The surface this binder covers is the exposed edge of a β-sheet and the largely nonpolar face beside it, bordered by loops and short helical segments. It belongs to a UTRA domain-containing protein from Streptomyces.

The target sequence is: MSIVEPPAHVRDALALPDDGLAVARKRIRYIDNRPYALADSCFPQQLVAGTLLMEPRDVAAPGGVLASVGLIQTKYRDEIAVRMPTRHEAELLALPAATPVAEHTRTGYDADGNPLRCMVTILPGDRHKILYEVDTD

The starting design, a 92-residue minibinder, is: GKGTIEVISYENGKEYRIRAEFEDVPMDLVVIAPEPISEELRAEMRDVLLAVIYLILYDKYKEGKITKEELDSMIEFFEEAVDKLIELAKEQ

Here is the predicted structure of the unmutated complex.
Amino acid sequence: MSIVEPPAHVRDALALPDDGLAVARKRIRYIDNRPYALADSCFPQQLVAGTLLMEPRDVAAPGGVLASVGLIQTKYRDEIAVRMPTRHEAELLALPAATPVAEHTRTGYDADGNPLRCMVTILPGDRHKILYEVDTD
Amino acid sequence: GKGTIEVISYENGKEYRIRAEFEDVPMDLVVIAPEPISEELRAEMRDVLLAVIYLILYDKYKEGKITKEELDSMIEFFEEAVDKLIELAKEQ
């Protein structure tokens, strides 16, 4: 986890001031040792300073790391931007030329409407087999 | 369930909002597509959008927030909503 200046749309989603910082956890998600998504979870720095979220390893608790510090997400907003990947995204995901992506932004809120977490996932249009493996029987 | 599709135009793209309420489980999904949308991107938009939507709905199902029957109903609704959204995007 690291302290970062968040991208503009993450800053807006978290209602951070122009000079506000976030704690970010960036991951490449894999299926069968192939990259299939980039995930970047951001938290307002002021909200999580001095918590378990600043530790280098994941907390395996129900409700995730936010619940472990008493921060409960009760509402979500999901945004999907359909666009072409950046050069960096294409390299990290080993994308063929002209492969579009979904930029999925999920913002979690507490009961009062305060944003607690913003997760941005870059998912290529040609690699989302996880949905076809869902067992709904 | 009940649902609506709202279209809000922005300077560098359009925002399409799919709102739905299923058994007291509201869902507010915003789709942002830059303009102009190439024919190649438009042809793939359905799969890209549904992949994310299925992931969201499956998470609700695995969390116990919706039943299997509600999941199936929501999938049908959102497949129709995405098809309508793509038709709206063609009218630019």

The binder's third strand pairs with the target's D78 to V82 through backbone hydrogen bonds, while its first helix lies across the target's V82, P100, A102, H104 and H128. All structures and effects described here come from computation, not from experiment. Each trial mutates the binder and is compared with the parent sequence, the best design up to that point.

Trial 1 introduces V48L and Y58D in the first helix. V48 rests against the target's V82, V101 and A102, while Y58 has no steady partner. Predicted affinity increases. L48 keeps V101 and A102 and reaches P100 and G125, the binder's M45 takes over V82, and D58 stays uninvolved. The longer leucine probably fills this nonpolar patch better, though its effect is not isolated. Both mutations enter the parent sequence.

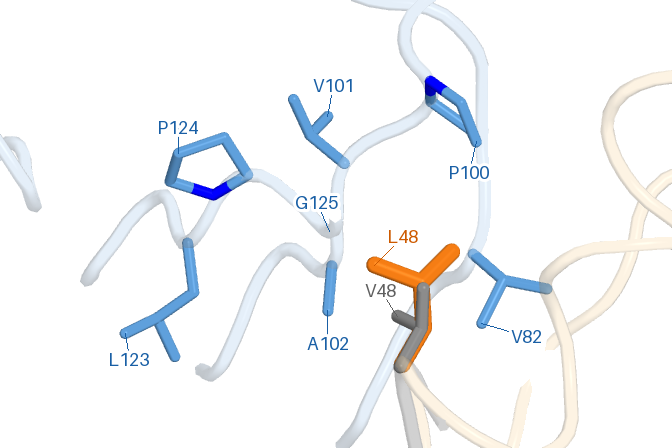
V48L, with the old side chain in gray, the new one in orange, and target residues including P100, V101, A102 and G125 in blue. Only one of the repeated predictions is pictured each time, with dashes for its possible hydrogen bonds; the discussion ignores those that don't recur across predictions.

Trial 2 combines L29R, E40M and E44I. L29, in the pairing strand, lies against the target's D78 and I80; on the helix, E44 touches P100 and E40 grazes A98 and P100. The variant is far less likely to bind, by the model, and cannot be placed reliably. Arginine may suit the nonpolar I80 poorly.

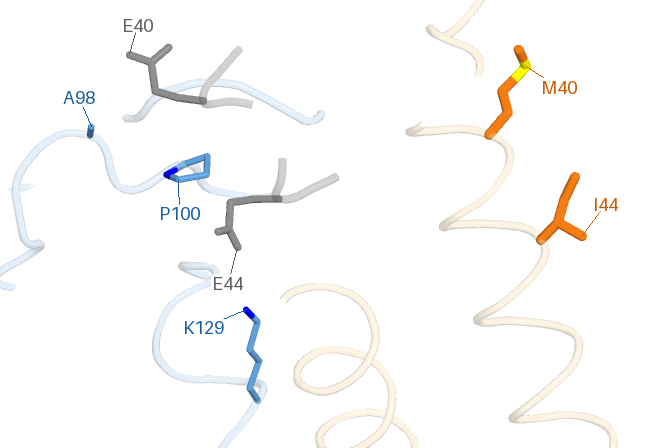
E44I and E40M, overlaid on the parent's pose near target A98, P100 and K129.

Trial 3 makes R17K, V30L and K65L. R17 sits near the target's like-charged R77, V30 hydrogen-bonds through its backbone to D78 and I80 and touches E79, and K65 brushes Y76. Predicted affinity decreases sharply, with no dependable binding geometry. Losing valine, whose β-branching favors strands, might weaken the pairing.

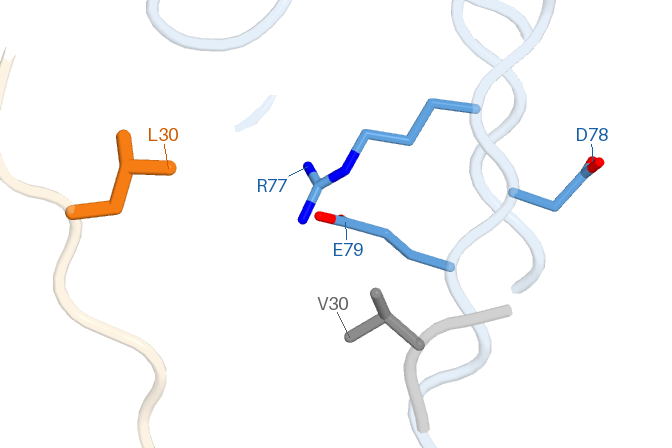
V30L, overlaid on the parent's pose beside target R77, D78 and E79.

Trial 4 tests A33V, L55F and I56V. A33 and L55 lightly touch the target's V82 and L123 respectively, and I56 meets D78 and H104. In silico, the variant performs about as well as the parent sequence, which is kept. V33 has no steady partner, F55 reaches the target's D135, and V56 retains both contacts. Elsewhere, binder K60 gains a salt bridge to target D78, while binder L41 loses target R83. Gains and losses may simply cancel.

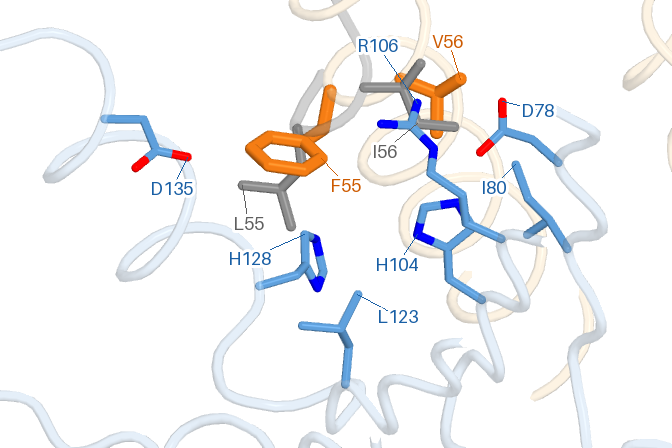
I56V and L55F among target D78, H104, L123 and D135.

Trial 5 brings L41Q, D47N and I75K. Only L41, in the first helix, has steady target contacts, with V82 and R83. This design underperforms badly in silico, and its position is unresolved. Glutamine could weaken a nonpolar contact, or lysine could disturb the binder's second helix.

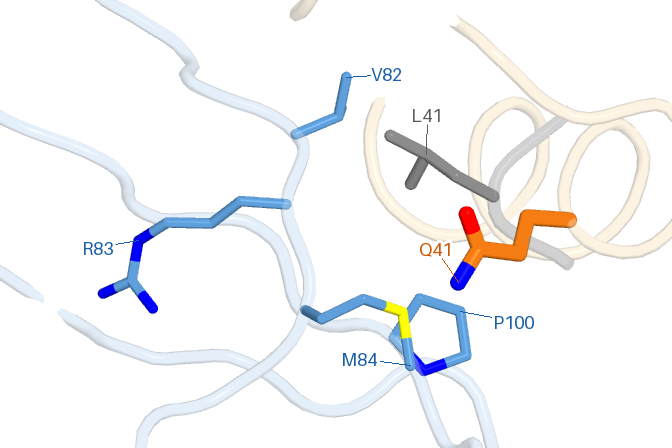
L41Q, overlaid on the parent's pose near target V82, R83, M84 and P100.

In trial 6 the mutations are I32V, L55I and I56L. I32 makes backbone hydrogen bonds with the target's I80 and V82 and touches A81; L55 skims L123, and I56 contacts D78 and H104. By the model, binding becomes much less likely, and no trustworthy complex emerges. All three swaps preserve hydrophobicity, so side-chain shape may matter.

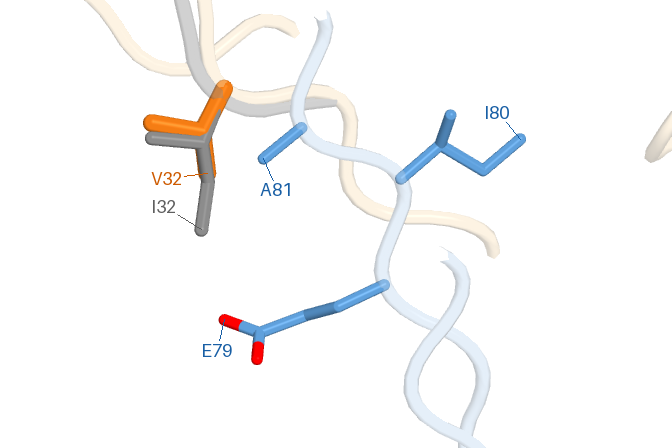
I32V beside target E79, I80 and A81.

Trial 7 joins L29F, L49W and I56L. All three sites face the target's edge strand: L29 at D78 and I80, L49 at I80 and V82, and I56 at D78, with H104 alongside. A steep decrease in predicted affinity follows, leaving the docking uncertain. The aromatic rings may crowd I80.

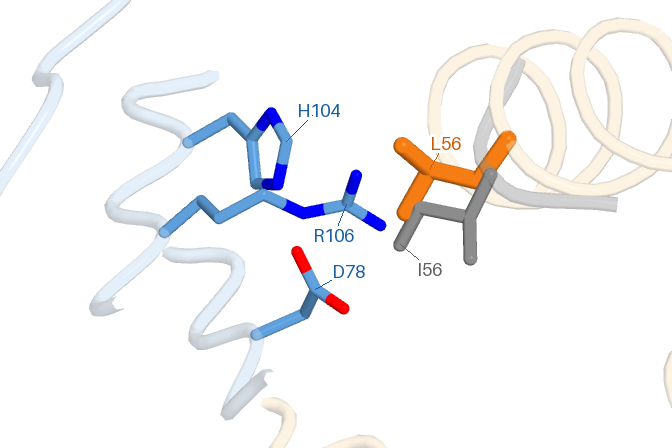
I56L near target D78, H104 and R106.

Trial 8 pairs I32V with E44V. I32 bonds to the target's edge strand and touches A81, and E44 meets P100. The pair greatly underperforms in silico, without a credible placement. I32V is shared with trial 6, but valine is also a poor helix former at position 44, so either could be responsible.

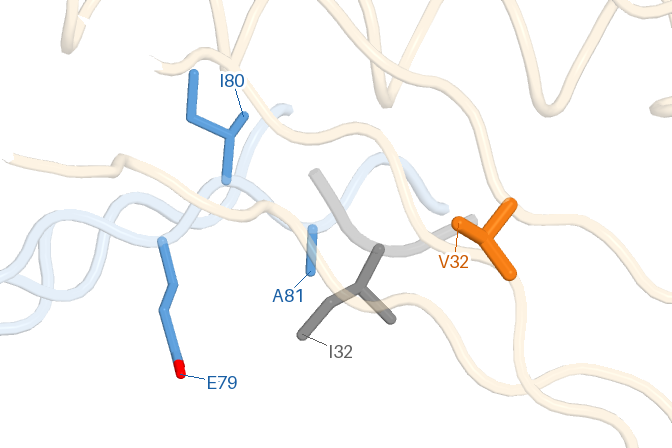
I32V, overlaid on the parent's pose by target E79, I80 and A81.

Trial 9 changes the first helix with L41I, L48F and I53Y. L41 touches the target's V82 and R83, L48 covers P100 to A102 and G125, and I53 just reaches I80. The result is much less likely to bind, by the model, which settles on no arrangement. Added bulk may keep the helix from seating.

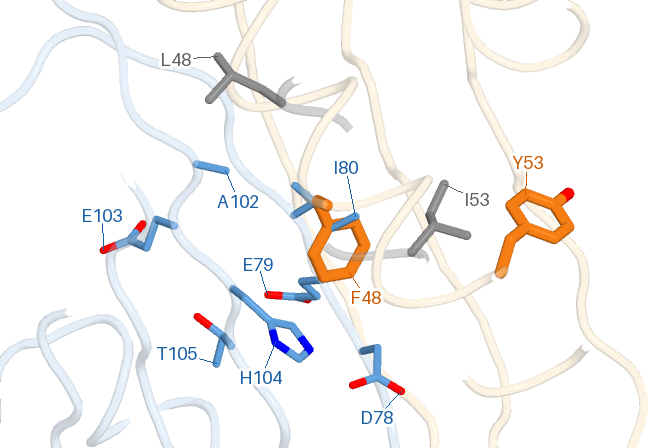
L48F and I53Y, overlaid on the parent's pose near target I80, A102 and H104.

Trial 10 makes L48A and K65Q. L48 fills the patch around the target's A102, while K65, in a loop, grazes Y76. Predicted affinity decreases heavily, and the binder's location becomes doubtful. Alanine plausibly leaves the patch underfilled.

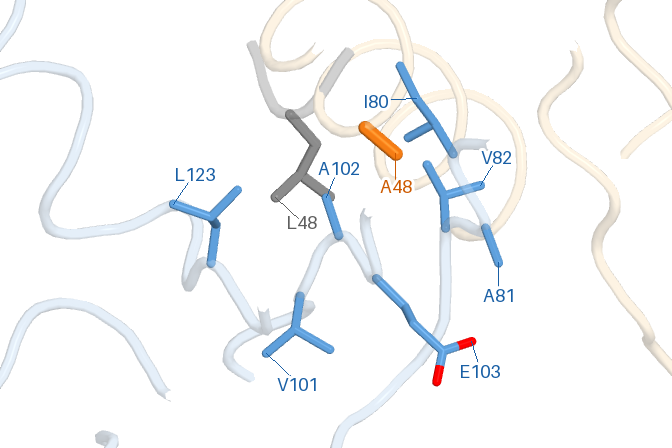
L48A, overlaid on the parent's pose near target V82, V101, A102 and L123.

Trial 11 combines V30Y, L48K and L49F. V30 pairs with the target's D78 and I80, L48 occupies the A102 patch, and L49 lies over I80 and V82. In silico it underperforms by a wide margin and yields no reliable complex. Burying lysine would be costly, and the rings may not fit.

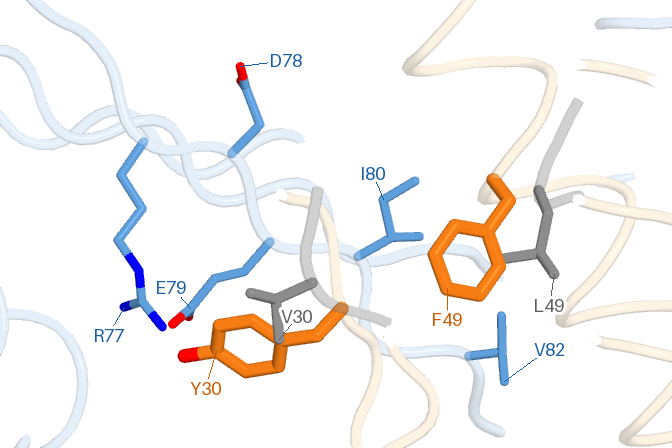
V30Y and L49F, overlaid on the parent's pose along target D78, E79, I80 and V82.

Trial 12 tries L29M and L55Y. L29 contacts the target's D78 and I80, and L55 brushes L123. Binding is far less likely, by the model, with the geometry undetermined. Since trial 4 accommodates a ring at 55, suspicion falls on the flexible methionine or tyrosine's hydroxyl.

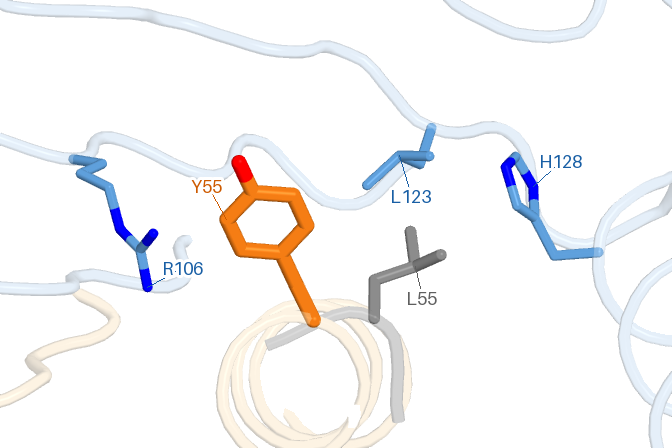
L55Y, overlaid on the parent's pose near target R106, L123 and H128.

Trial 13 introduces L29K and Y54L. L29 sits against the target's D78 and I80, and helical Y54 against Y132. There is a large decrease in predicted affinity and no convincing placement. A charge beside I80 or the lost aromatic contact could account for it.

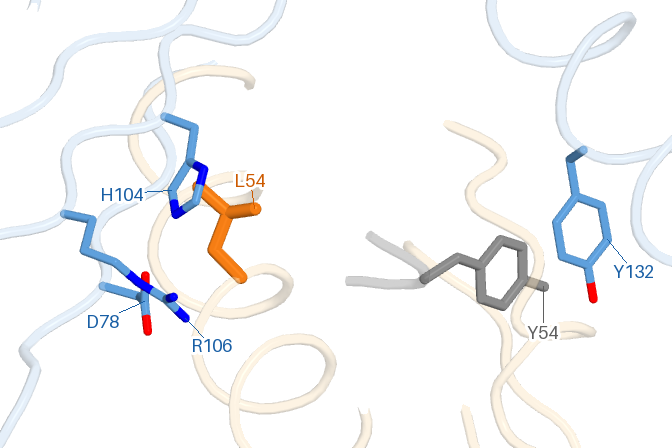
Y54L, overlaid on the parent's pose near target H104, R106 and Y132.

Trial 14 alters strand neighbors with L29Y and V30H. Between them, L29 and V30 contact the target's D78, E79 and I80. The variant strongly underperforms in silico and finds no firm position. Larger, more polar rings may disrupt the strand pairing.

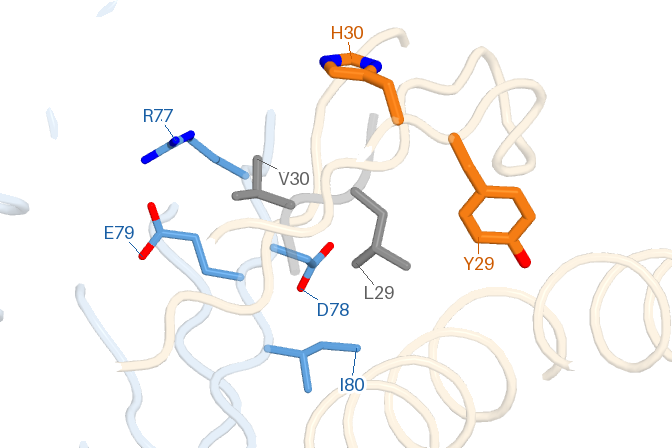
V30H and L29Y, overlaid on the parent's pose along target R77 to I80.

Trial 15 tests P34V, E44H and E63F. Loop residue P34 touches the target's V82, E44 touches P100, and E63 has no steady partner. By the model, this design is much less likely to bind, and its orientation is unclear. Proline may help shape the turn from strand to helix.

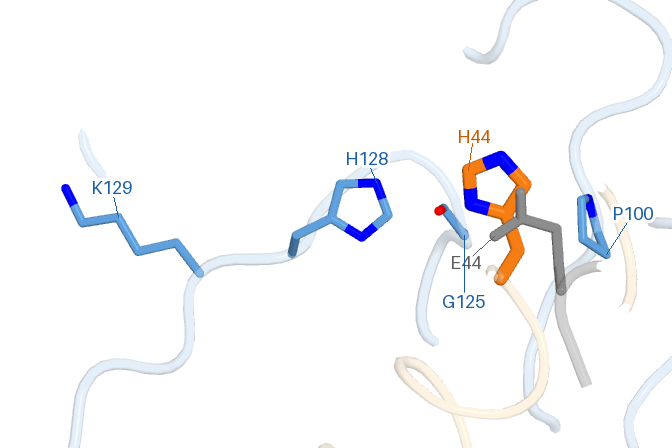
E44H near target P100, G125, H128 and K129.

Trial 16 makes E15D and D59N. E15, in the second strand, has no steady target contact, and helical D59 lightly touches R106. Predicted affinity decreases greatly, and no dependable complex forms. Attraction to the arginine may be lost, but such slight contacts hardly explain the outcome.

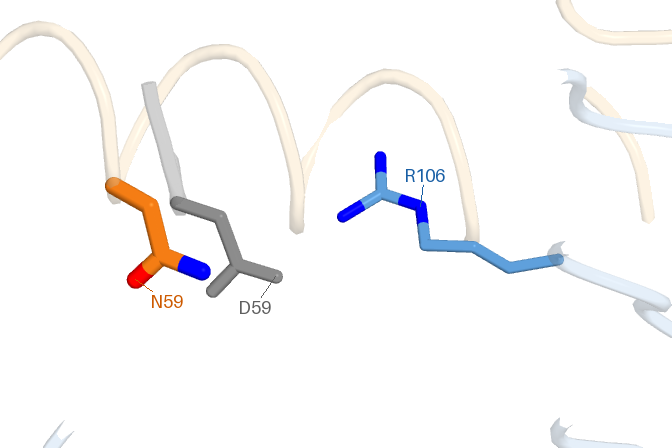
D59N, overlaid on the parent's pose beside target R106.

Trial 17 combines N12D, F22K and A51S. N12, in a loop, and F22, in the second strand, have no steady target partners; helical A51 rests against H128. The variant far outperforms the parent sequence in silico. S51 keeps that contact and adds a hydrogen bond to H128, while D12 and K22 remain uninvolved.

The binder also shifts. Its R17 leaves the target's R77 for a salt bridge with E79, and its D28 replaces V30 as backbone partner of target D78, despite nearing the like-charged E79. The added hydrogen bond and better pairing for R17 plausibly help, but no single mutation can be credited. All three are carried forward.

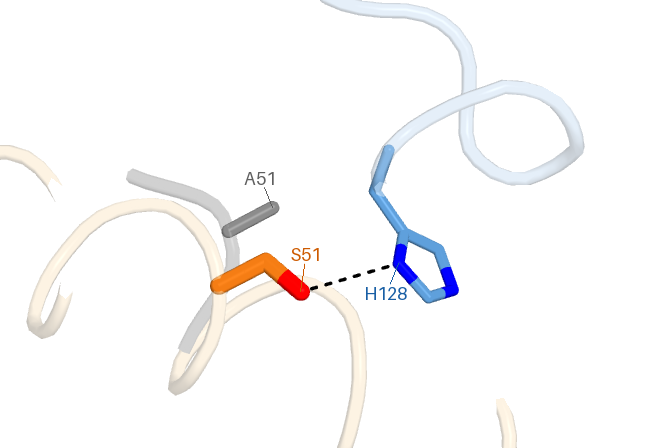
A51S beside target H128.

Trial 18 makes A20L in the binder's second strand and E79K in its second helix. Neither site has a steady target contact. The new variant is far less likely to bind, by the model. Both sites stay uninvolved; binder E44 gains target P100, S51 bonds to the backbone of target H128, and I32 loses target R83. These small changes do not explain the result.

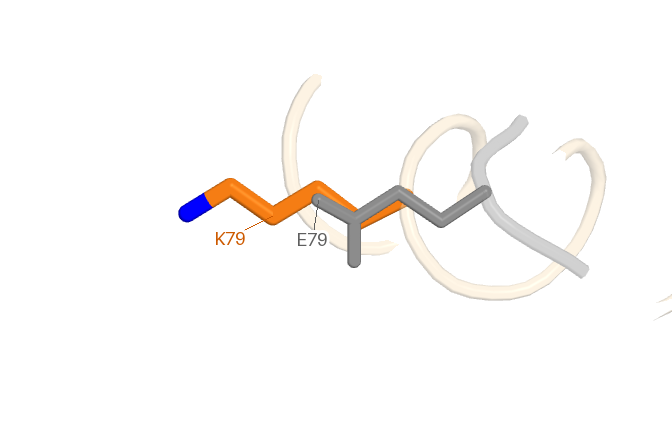
The binder's E79K, with no target residue close enough to draw.

Trial 19 brings D28P, P34E and E44M. D28 makes backbone hydrogen bonds with the target's D78 and I80 and touches E79, P34 now has no steady partner, and E44 skims A98 and P100. Predicted affinity decreases markedly, with no reliable placement. Proline lacks a backbone NH and could break the strand pairing.

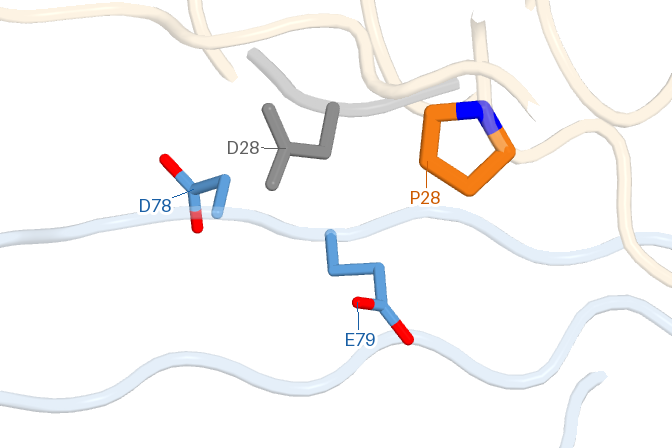
D28P, overlaid on the parent's pose by target D78 and E79.

The best design overall comes from trial 17 and carries N12D, F22K, V48L, A51S and Y58D. It far outperforms the starting design in silico, with a confidently modelled interface.

Its sequence is: GKGTIEVISYEDGKEYRIRAEKEDVPMDLVVIAPEPISEELRAEMRDLLLSVIYLILDDKYKEGKITKEELDSMIEFFEEAVDKLIELAKEQ

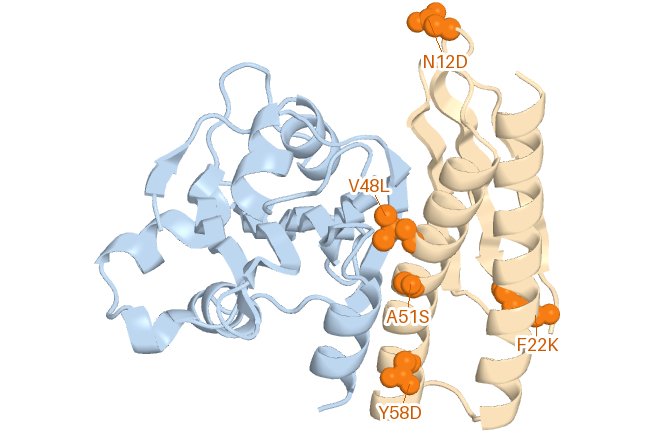
The final complex, with the target in pale blue, the binder in pale orange, and side chains that differ from the start as orange spheres.

For this target, the predictions favor a strand that pairs with the edge at D78, I80 and V82, using binder D28, V30 and I32, with leucine at 29 against target I80. They favor a helix of medium-sized nonpolar side chains: binder L41 and M45 near target P100, L48 over A102, L49 and V52 over I80, and isoleucine or perhaps valine at 56 against H104. The favored polar partners are binder S51 for target H128 and binder R17 for target E79.

Because mutations always come in groups, the cautions are inferences. The predictions disfavor variants with proline or rings in the pairing strand, charge at 29, aromatic bulk at 49, or alanine, phenylalanine or lysine at 48. Even positions that never touch the target deserve care, since changes there can greatly lower predicted affinity.